The target is a nuclear transport factor 2 family protein from a Candidatus Bathyarchaeota archaeon.

Target sequence: MIYCPNCGSQIDEADAFCRRCGFNIAQIRGALESPKEQEAVKSVIIQRIEGIRMRDAEAIRKLIDIDNYTKFDDWPPFERQGLDGLKREADALKVLKEYNYEISDLRIDIFGNTALASFIIRYRGRIRELDFNVRSRVTMVLAKVSDEWKIVHEHWSRFPEKEWVRRRFPFLY

Starting minibinder: VLDEIERMVAEYQKIPNPTEDELNELMDRQINVVKTRMADSPKEEIQDMKLLLTQIFLVFYHQIQQ

Folding the sequences together gives this model.
Amino acid sequence: MIYCPNCGSQIDEADAFCRRCGFNIAQIRGALESPKEQEAVKSVIIQRIEGIRMRDAEAIRKLIDIDNYTKFDDWPPFERQGLDGLKREADALKVLKEYNYEISDLRIDIFGNTALASFIIRYRGRIRELDFNVRSRVTMVLAKVSDEWKIVHEHWSRFPEKEWVRRRFPFLY
Amino acid sequence: VLDEIERMVAEYQKIPNPTEDELNELMDRQINVVKTRMADSPKEEIQDMKLLLTQIFLVFYHQIQQ
């Protein structure tokens, strides 16, 4: 249910203009979208990262628009990857021993059937006896396909500065 | 230390169809270099090296899975 922001009357989802006062609804319809779409996109994002923690490559694959997927990764190779990037990730998951993460600063912008999600992630893990602790900026583009949100693009960009730089020179951040 | 890691990678890359055991041996040798040559290094430099070694491992591991 949405209401005209100018006069408060209830408006139909198909209306371009408020029938009561003539306010241009189409111009602002993106801002009036249901919180349910925000939660649906967020759920896909969380499931995508949970798939890494659970080492479940098939769960991740189900969240992705396979025919249209590309990625810029925060691990080599850094060039654009397609489905080969999913294969590389699946191989890495075979040897991943531990994985924990924290997501912060999550923002989701919805433009009809396209969503832009951006956030910061800190993740820790171990492969063999080597541990890693990484912080990255992540952007995901999602498309609504057959009433489901699917990931079509990811960009994982590692922060260029070392953690100690951030602690000792906090004014840079 | 980086020159030594690089030489080890170059030697490994000469193996025509490396096995997972050969990759694990490369990794073990590289970890030993870090443990012996960087014992007194700052913790953050050791962590950076571990990240590099993990990146090297994953690239070669994926090639073996092909």

All structures and outcomes here are a model's predictions, plausible but never checked by experiment.

## Mutant 1: T54I + L58I

T54I + L58I left predicted binding about level with the starting design, which remained the running best. On binder helix 3, I54 kept threonine's contacts with target W75 and I127 and added L130 and F132. I58 retained target W75 but lost A92 and I127. A hydrophobic gain at one position may have cancelled a loss at the other.

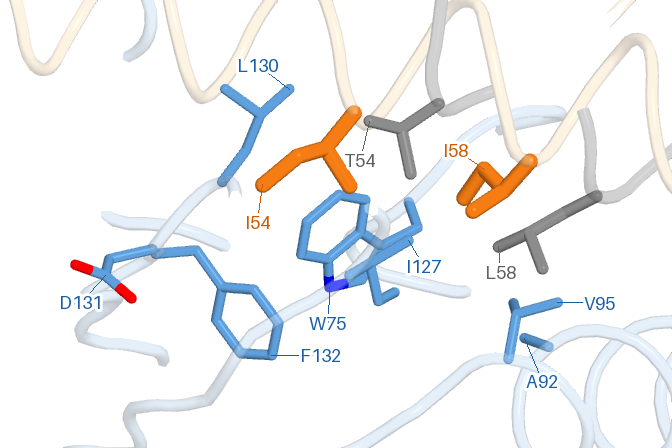
T54I + L58I near target W75, A92, I127 and L130, with old side chains gray, new ones orange and target residues blue. Only one of the repeated predictions is pictured each time, with dashes for its possible hydrogen bonds; the description keeps to bonds found in a majority of the models.

## Mutant 2: Q47T + L51Y

Predicted binding was weaker with Q47T + L51Y. Both lie on helix 3, where Y51 kept leucine's contacts with target W75 and R158, reached V134 and hydrogen-bonded to the D74 backbone. However, the shorter T47 lost glutamine's hydrogen bond to target D131, and binder K50 lost its salt bridge to the same residue. Those polar losses may have outweighed anything tyrosine added.

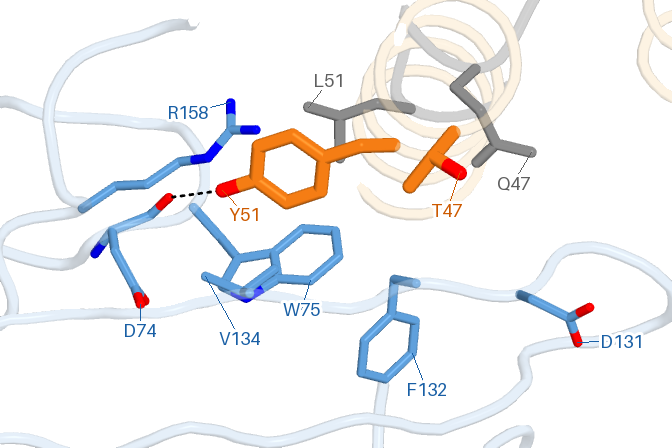
Q47T + L51Y beside target D74, W75, D131, V134 and R158.

## Mutant 3: N24V + F57L

N24V + F57L made predicted binding far weaker. N24 on helix 2 had hydrogen-bonded to target R128, while F57 on helix 3 had rested against target I127 and R128. The mutant could not be placed reliably, so its contacts are unknown. Valine cannot make that side-chain hydrogen bond and leucine lacks the flat ring, so either swap could have loosened the hold around R128.

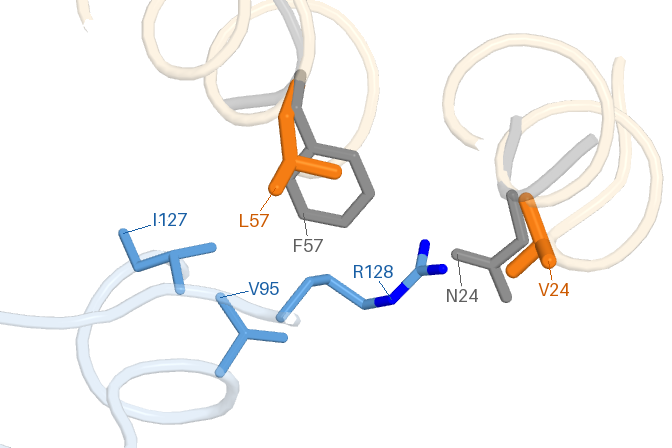
N24V + F57L laid onto the earlier design's pose, by target V95, I127 and R128.

## Mutant 4: E44M + L51W

With E44M + L51W, predicted binding was much weaker. Early in helix 3, E44 had formed a salt bridge with target R167, touched W164 and hydrogen-bonded to its backbone. Uncharged methionine kept none of this. W51 added target F132 and V134 to leucine's contacts, but binder Q47 lost its bond to target D131. Again, extra aromatic surface apparently failed to pay for lost polar pairings.

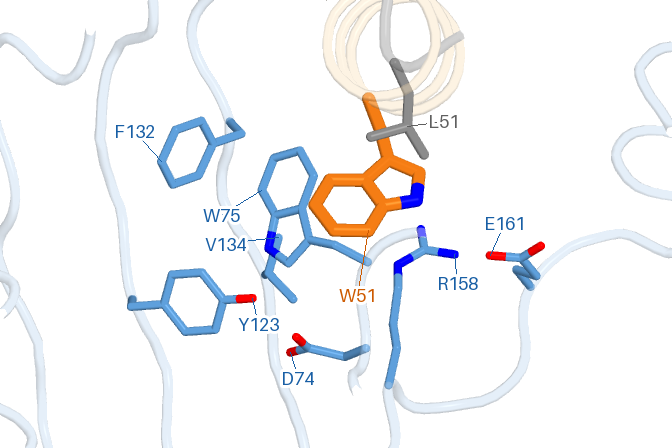
L51W among target W75, F132, V134 and R158.

## Mutant 5: Q47R + H62W

Q47R + H62W made little difference to predicted binding and was not kept. R47 gave up the hydrogen bond to target D131 and only grazed N133. Near the end of helix 3, H62 had touched target K87 and R88 and hydrogen-bonded to D91, whereas tryptophan lay against R88 and bonded to its backbone. Gains elsewhere, including a hydrogen bond from binder Q55 to target R158, may have offset the losses.

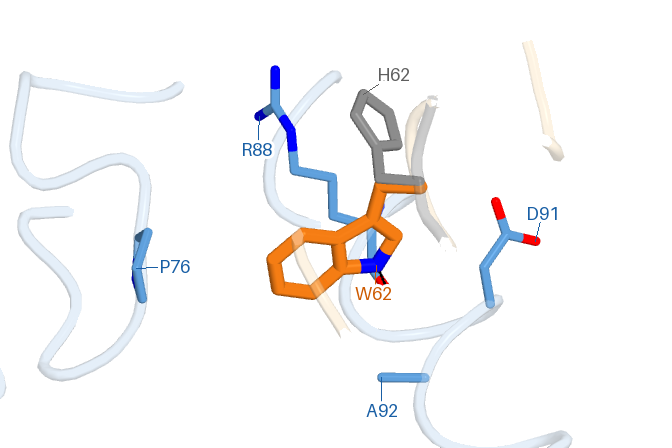
H62W near target R88 and D91, with the old binder laid onto the new pose.

## Mutant 6: E22D + Q30L

Predicted binding became stronger with E22D + Q30L, making this the running best. Neither helix 2 position held a consistent target contact before or after, so the contacts do not explain the gain. Leucine might improve the binder's own packing, but the swaps were not tested separately.

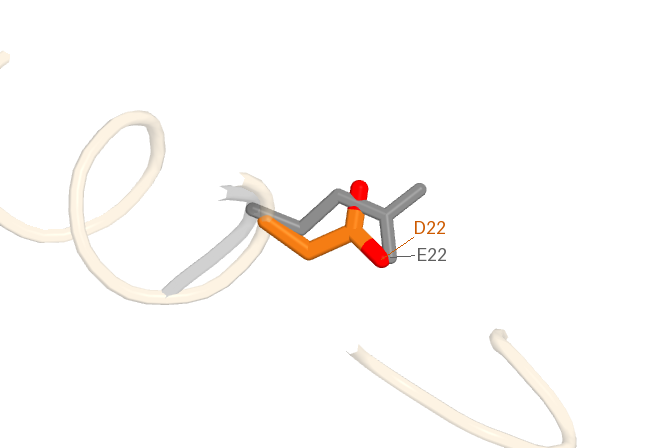
E22D, with the old binder laid onto the new pose and no target residue near enough to draw.

## Mutant 7: I56R

I56R left predicted binding essentially unchanged, and the running best stood. Neither isoleucine nor arginine engaged the target steadily from this helix 3 position, which may be why a charge was tolerated. Elsewhere, binder D48 lost its salt bridge to target K162, while binder N24 gained a backbone hydrogen bond with target R128.

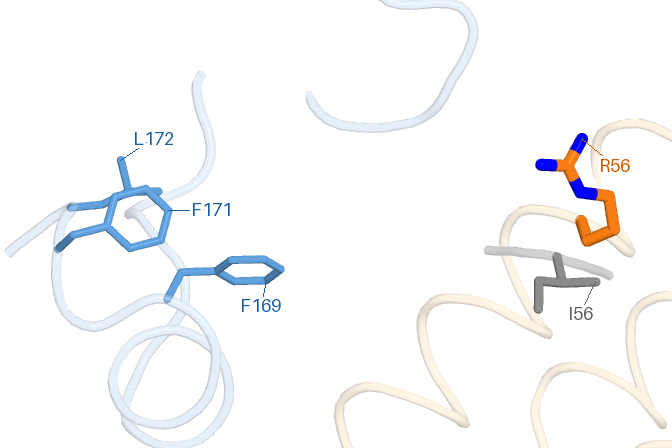
I56R with target F169, F171 and L172.

## Mutant 8: I31N

The single swap I31N gave far weaker predicted binding. From helix 2, isoleucine had leaned on target E129 and L130. Asparagine stayed against E129 and even hydrogen-bonded to it, but lost L130, and binder M27 came away from target R128. Covering the nonpolar L130 side chain seems to have been worth more than the new hydrogen bond.

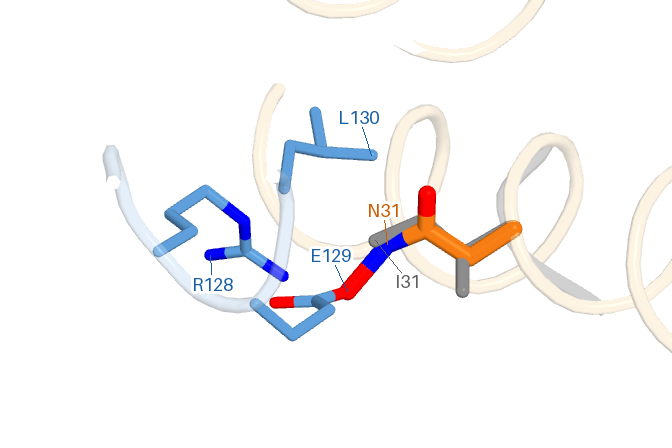
I31N next to target R128, E129 and L130.

## Mutant 9: I31V + F57W

Predicted binding weakened sharply with I31V + F57W. Valine, one carbon smaller than isoleucine, lost target E129 and only brushed L130. W57 met target V95, I127 and R128, as F57 did in the running best, but binder T54 lost target I127 and binder K50 lost target L130. Too little reach at 31, too much bulk at 57, or both could have spoiled the fit.

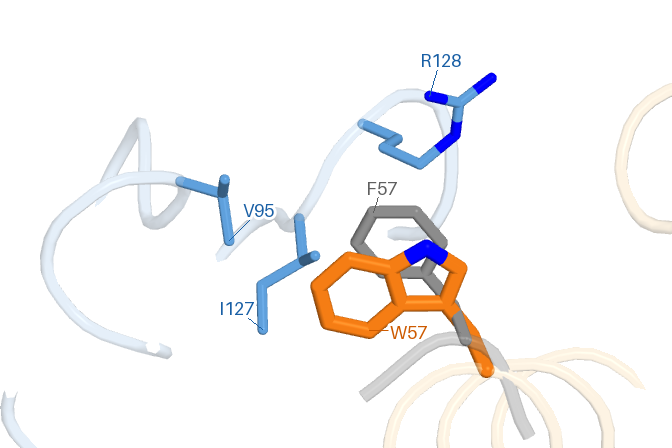
F57W against target V95, I127 and R128.

## Mutant 10: Q55R + F60V

Q55R + F60V, both on helix 3, resulted in much weaker predicted binding. R55 kept glutamine's contacts with target W75 and P76 but brought a positive charge close to R158, making repulsion a plausible cause. Position 60 had no lasting target contact in either form, though removing its ring could have disturbed the binder itself.

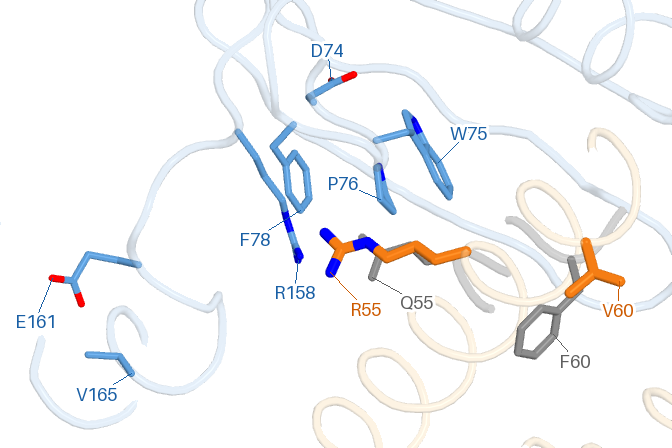
Q55R + F60V with target W75, P76 and R158.

## Mutant 11: V59I + Y61K

For V59I + Y61K, predicted binding was far weaker. On helix 3, V59 had only skimmed target P76, and isoleucine settled against P76, P77 and L172. Y61, however, had covered target D91 and V95, while lysine hardly reached V95 and formed no salt bridge with D91. Losing the broad tyrosine ring is the likelier cost, although the pair leaves that unproven.

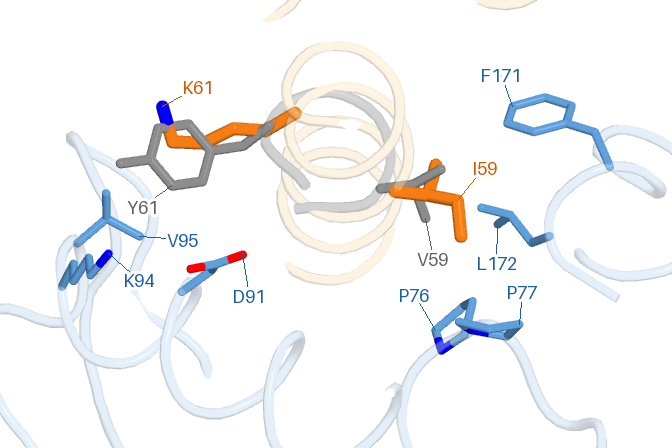
V59I + Y61K near target P76, P77, D91, V95 and L172.

## Mutant 12: I5W + H62T

I5W + H62T weakened predicted binding. On helix 1, W5 reached target F169, where isoleucine had made no regular contact. T62 still touched target R88 but lost histidine's contact with K87 and its hydrogen bond to D91. Threonine may be too short to span this patch of target helix, and the helix 1 contact apparently did not compensate.

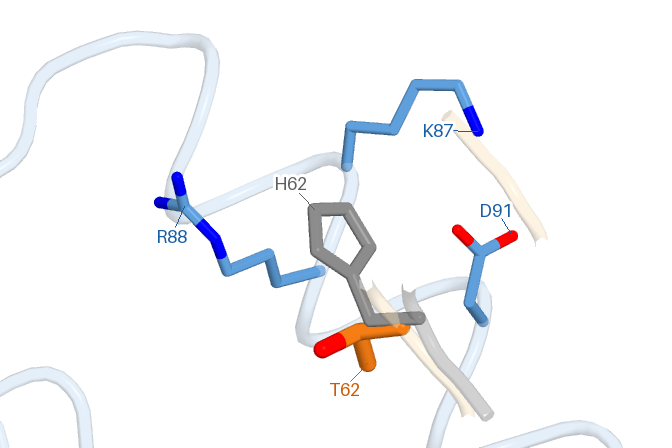
H62T facing target K87, R88 and D91.

## Mutant 13: F57S

Predicted binding was much weaker after F57S. Serine hydrogen-bonded to target R128 but gave up the ring's packing across V95, I127 and R128. Helix 2 was affected too, as binder D28 lost its salt bridge to target R128 and binder I31 lost target E129. This lone swap suggests that phenylalanine both covers a nonpolar patch and helps seat the neighboring target loop.

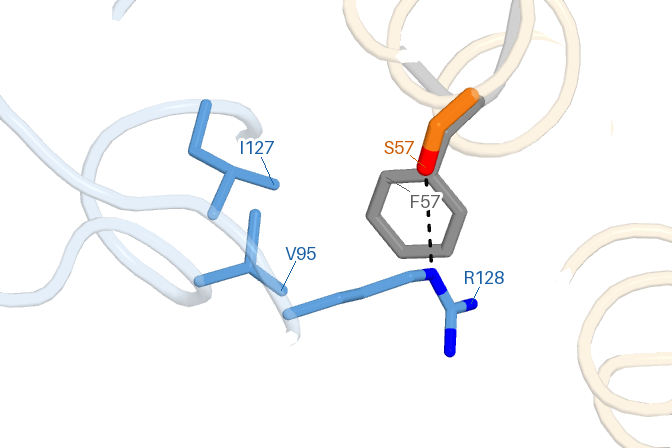
F57S beside target V95, I127 and R128.

## Mutant 14: D28E + T54D

D28E + T54D led to far weaker predicted binding. On helix 2, the longer E28 escaped the like charge of target E129 but also lost the salt bridge to R128. D54 sat against target W75 and I127, as threonine had, and also L130. Burying a carboxylate among those hydrophobic side chains is probably costly, though the lost bridge may have contributed too.

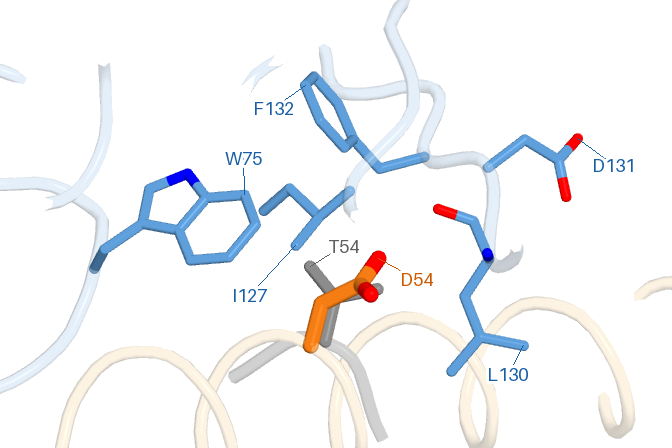
T54D among target W75, I127, L130 and F132.

## Mutant 15: E25A + V34M

E25A + V34M produced stronger predicted binding, and both helix 2 swaps joined E22D + Q30L in the running best. Position 25 stayed out of the interface, while M34 made a glancing contact with target L130 that valine had lacked. That explains little. Alanine and methionine both favor helices, so a steadier helix 2 is one possibility.

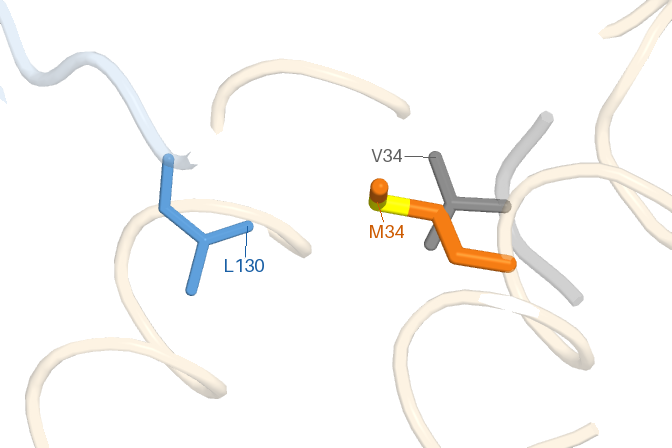
V34M near target L130.

## Mutant 16: K43E

Predicted binding hardly moved with K43E, so the swap was not carried forward. Neither side chain had a persistent target partner at this early helix 3 position, which fits its tolerance of a charge reversal. Binder Q47 regained a hydrogen bond to target D131, without evident benefit.

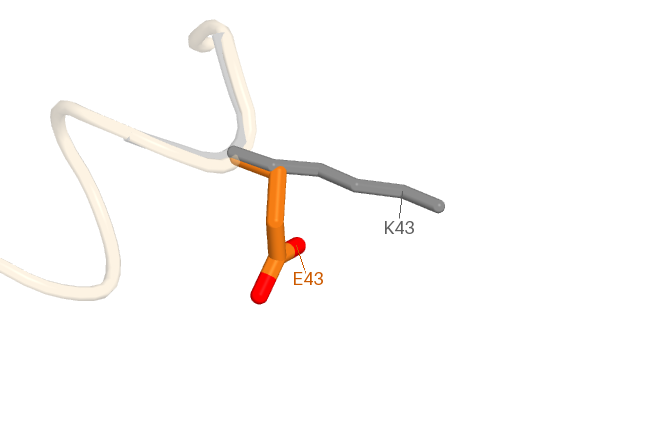
K43E, with no target residue close enough to draw.

## Mutant 17: E44D + F57E

E44D + F57E left predicted binding far weaker. The shorter D44 lost target W164 and the salt bridge to R167, and only just reached K162. E57 formed a salt bridge with target R128 but surrendered the ring's contacts with V95 and I127. As with serine, a polar link to R128 seems a poor substitute for that packing, although E44D may share the blame.

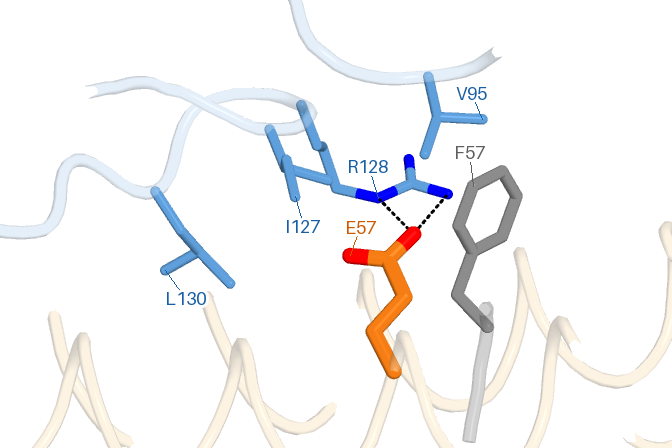
F57E alongside target V95, I127, R128 and L130.

## Mutant 18: T54A

T54A gave stronger predicted binding and was added to the running best. Alanine kept threonine's contact with target W75 and traded I127 for L130. Nearby, binder Q47 hydrogen-bonded to target D131, binder K50 settled against the same residue, and binder L51 reached target V134. A small, nonpolar, helix-favoring residue may let helix 3 sit more snugly without burying a hydroxyl.

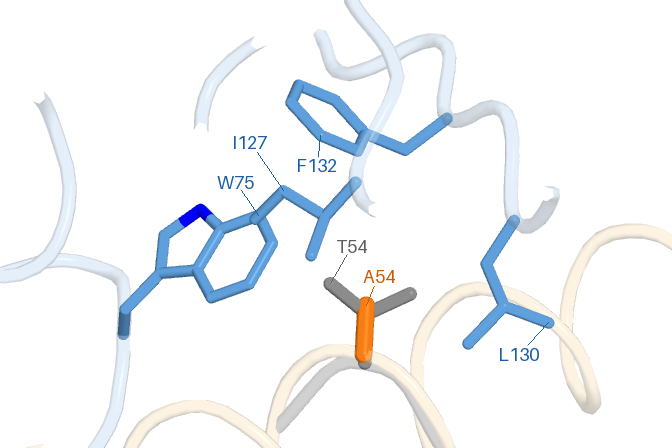
T54A with target W75, I127, L130 and F132.

## The final design and what the target wants

The overall best design carried E22D + E25A + Q30L + V34M + T54A, and its predicted binding was far stronger than at the start, with a confidently modelled interface.

Final sequence: VLDEIERMVAEYQKIPNPTEDDLNALMDRLINVMKTRMADSPKEEIQDMKLLLAQIFLVFYHQIQQ

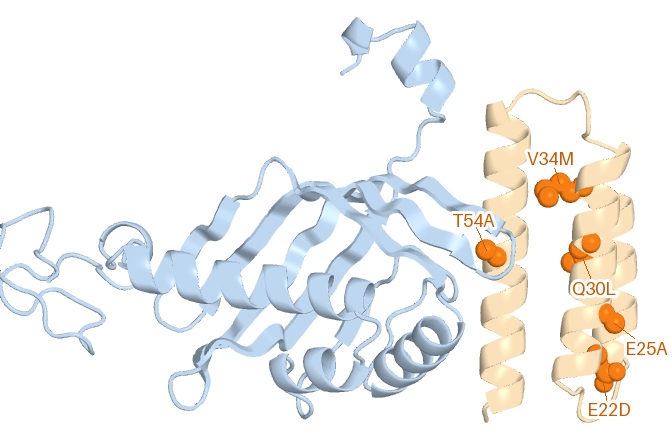
The whole final complex, with the target pale blue, the binder pale orange and side chains that differ from the start as orange spheres.

The predictions favor a largely nonpolar face on binder helix 3, laid across target W75, V95, I127 and L130. That means a small alanine at 54, leucines at 51 and 58, phenylalanine at 57 and probably tyrosine at 61, with isoleucine at 31 covering target L130 from helix 2. The evidence is cleanest for binder positions 31, 54 and 57, where single swaps were tried.

Around that center, the predictions favor keeping the polar pairings: binder N24 and D28 with target R128, binder Q47 and K50 with target D131, binder E44 with target R167, and binder H62 with target D91. Length appears to matter as well as charge, since the mutants containing D28E and E44D lost those residues' salt bridges. Helix 2 positions with little or no target contact are also worth varying.

The modelled results argue against polar replacements at binder positions 31 and 57 and, less certainly, against an acid at 54, a positive charge at 55 or larger aromatics at 51. New contacts were no guarantee of stronger predicted binding when established ones were lost along the way.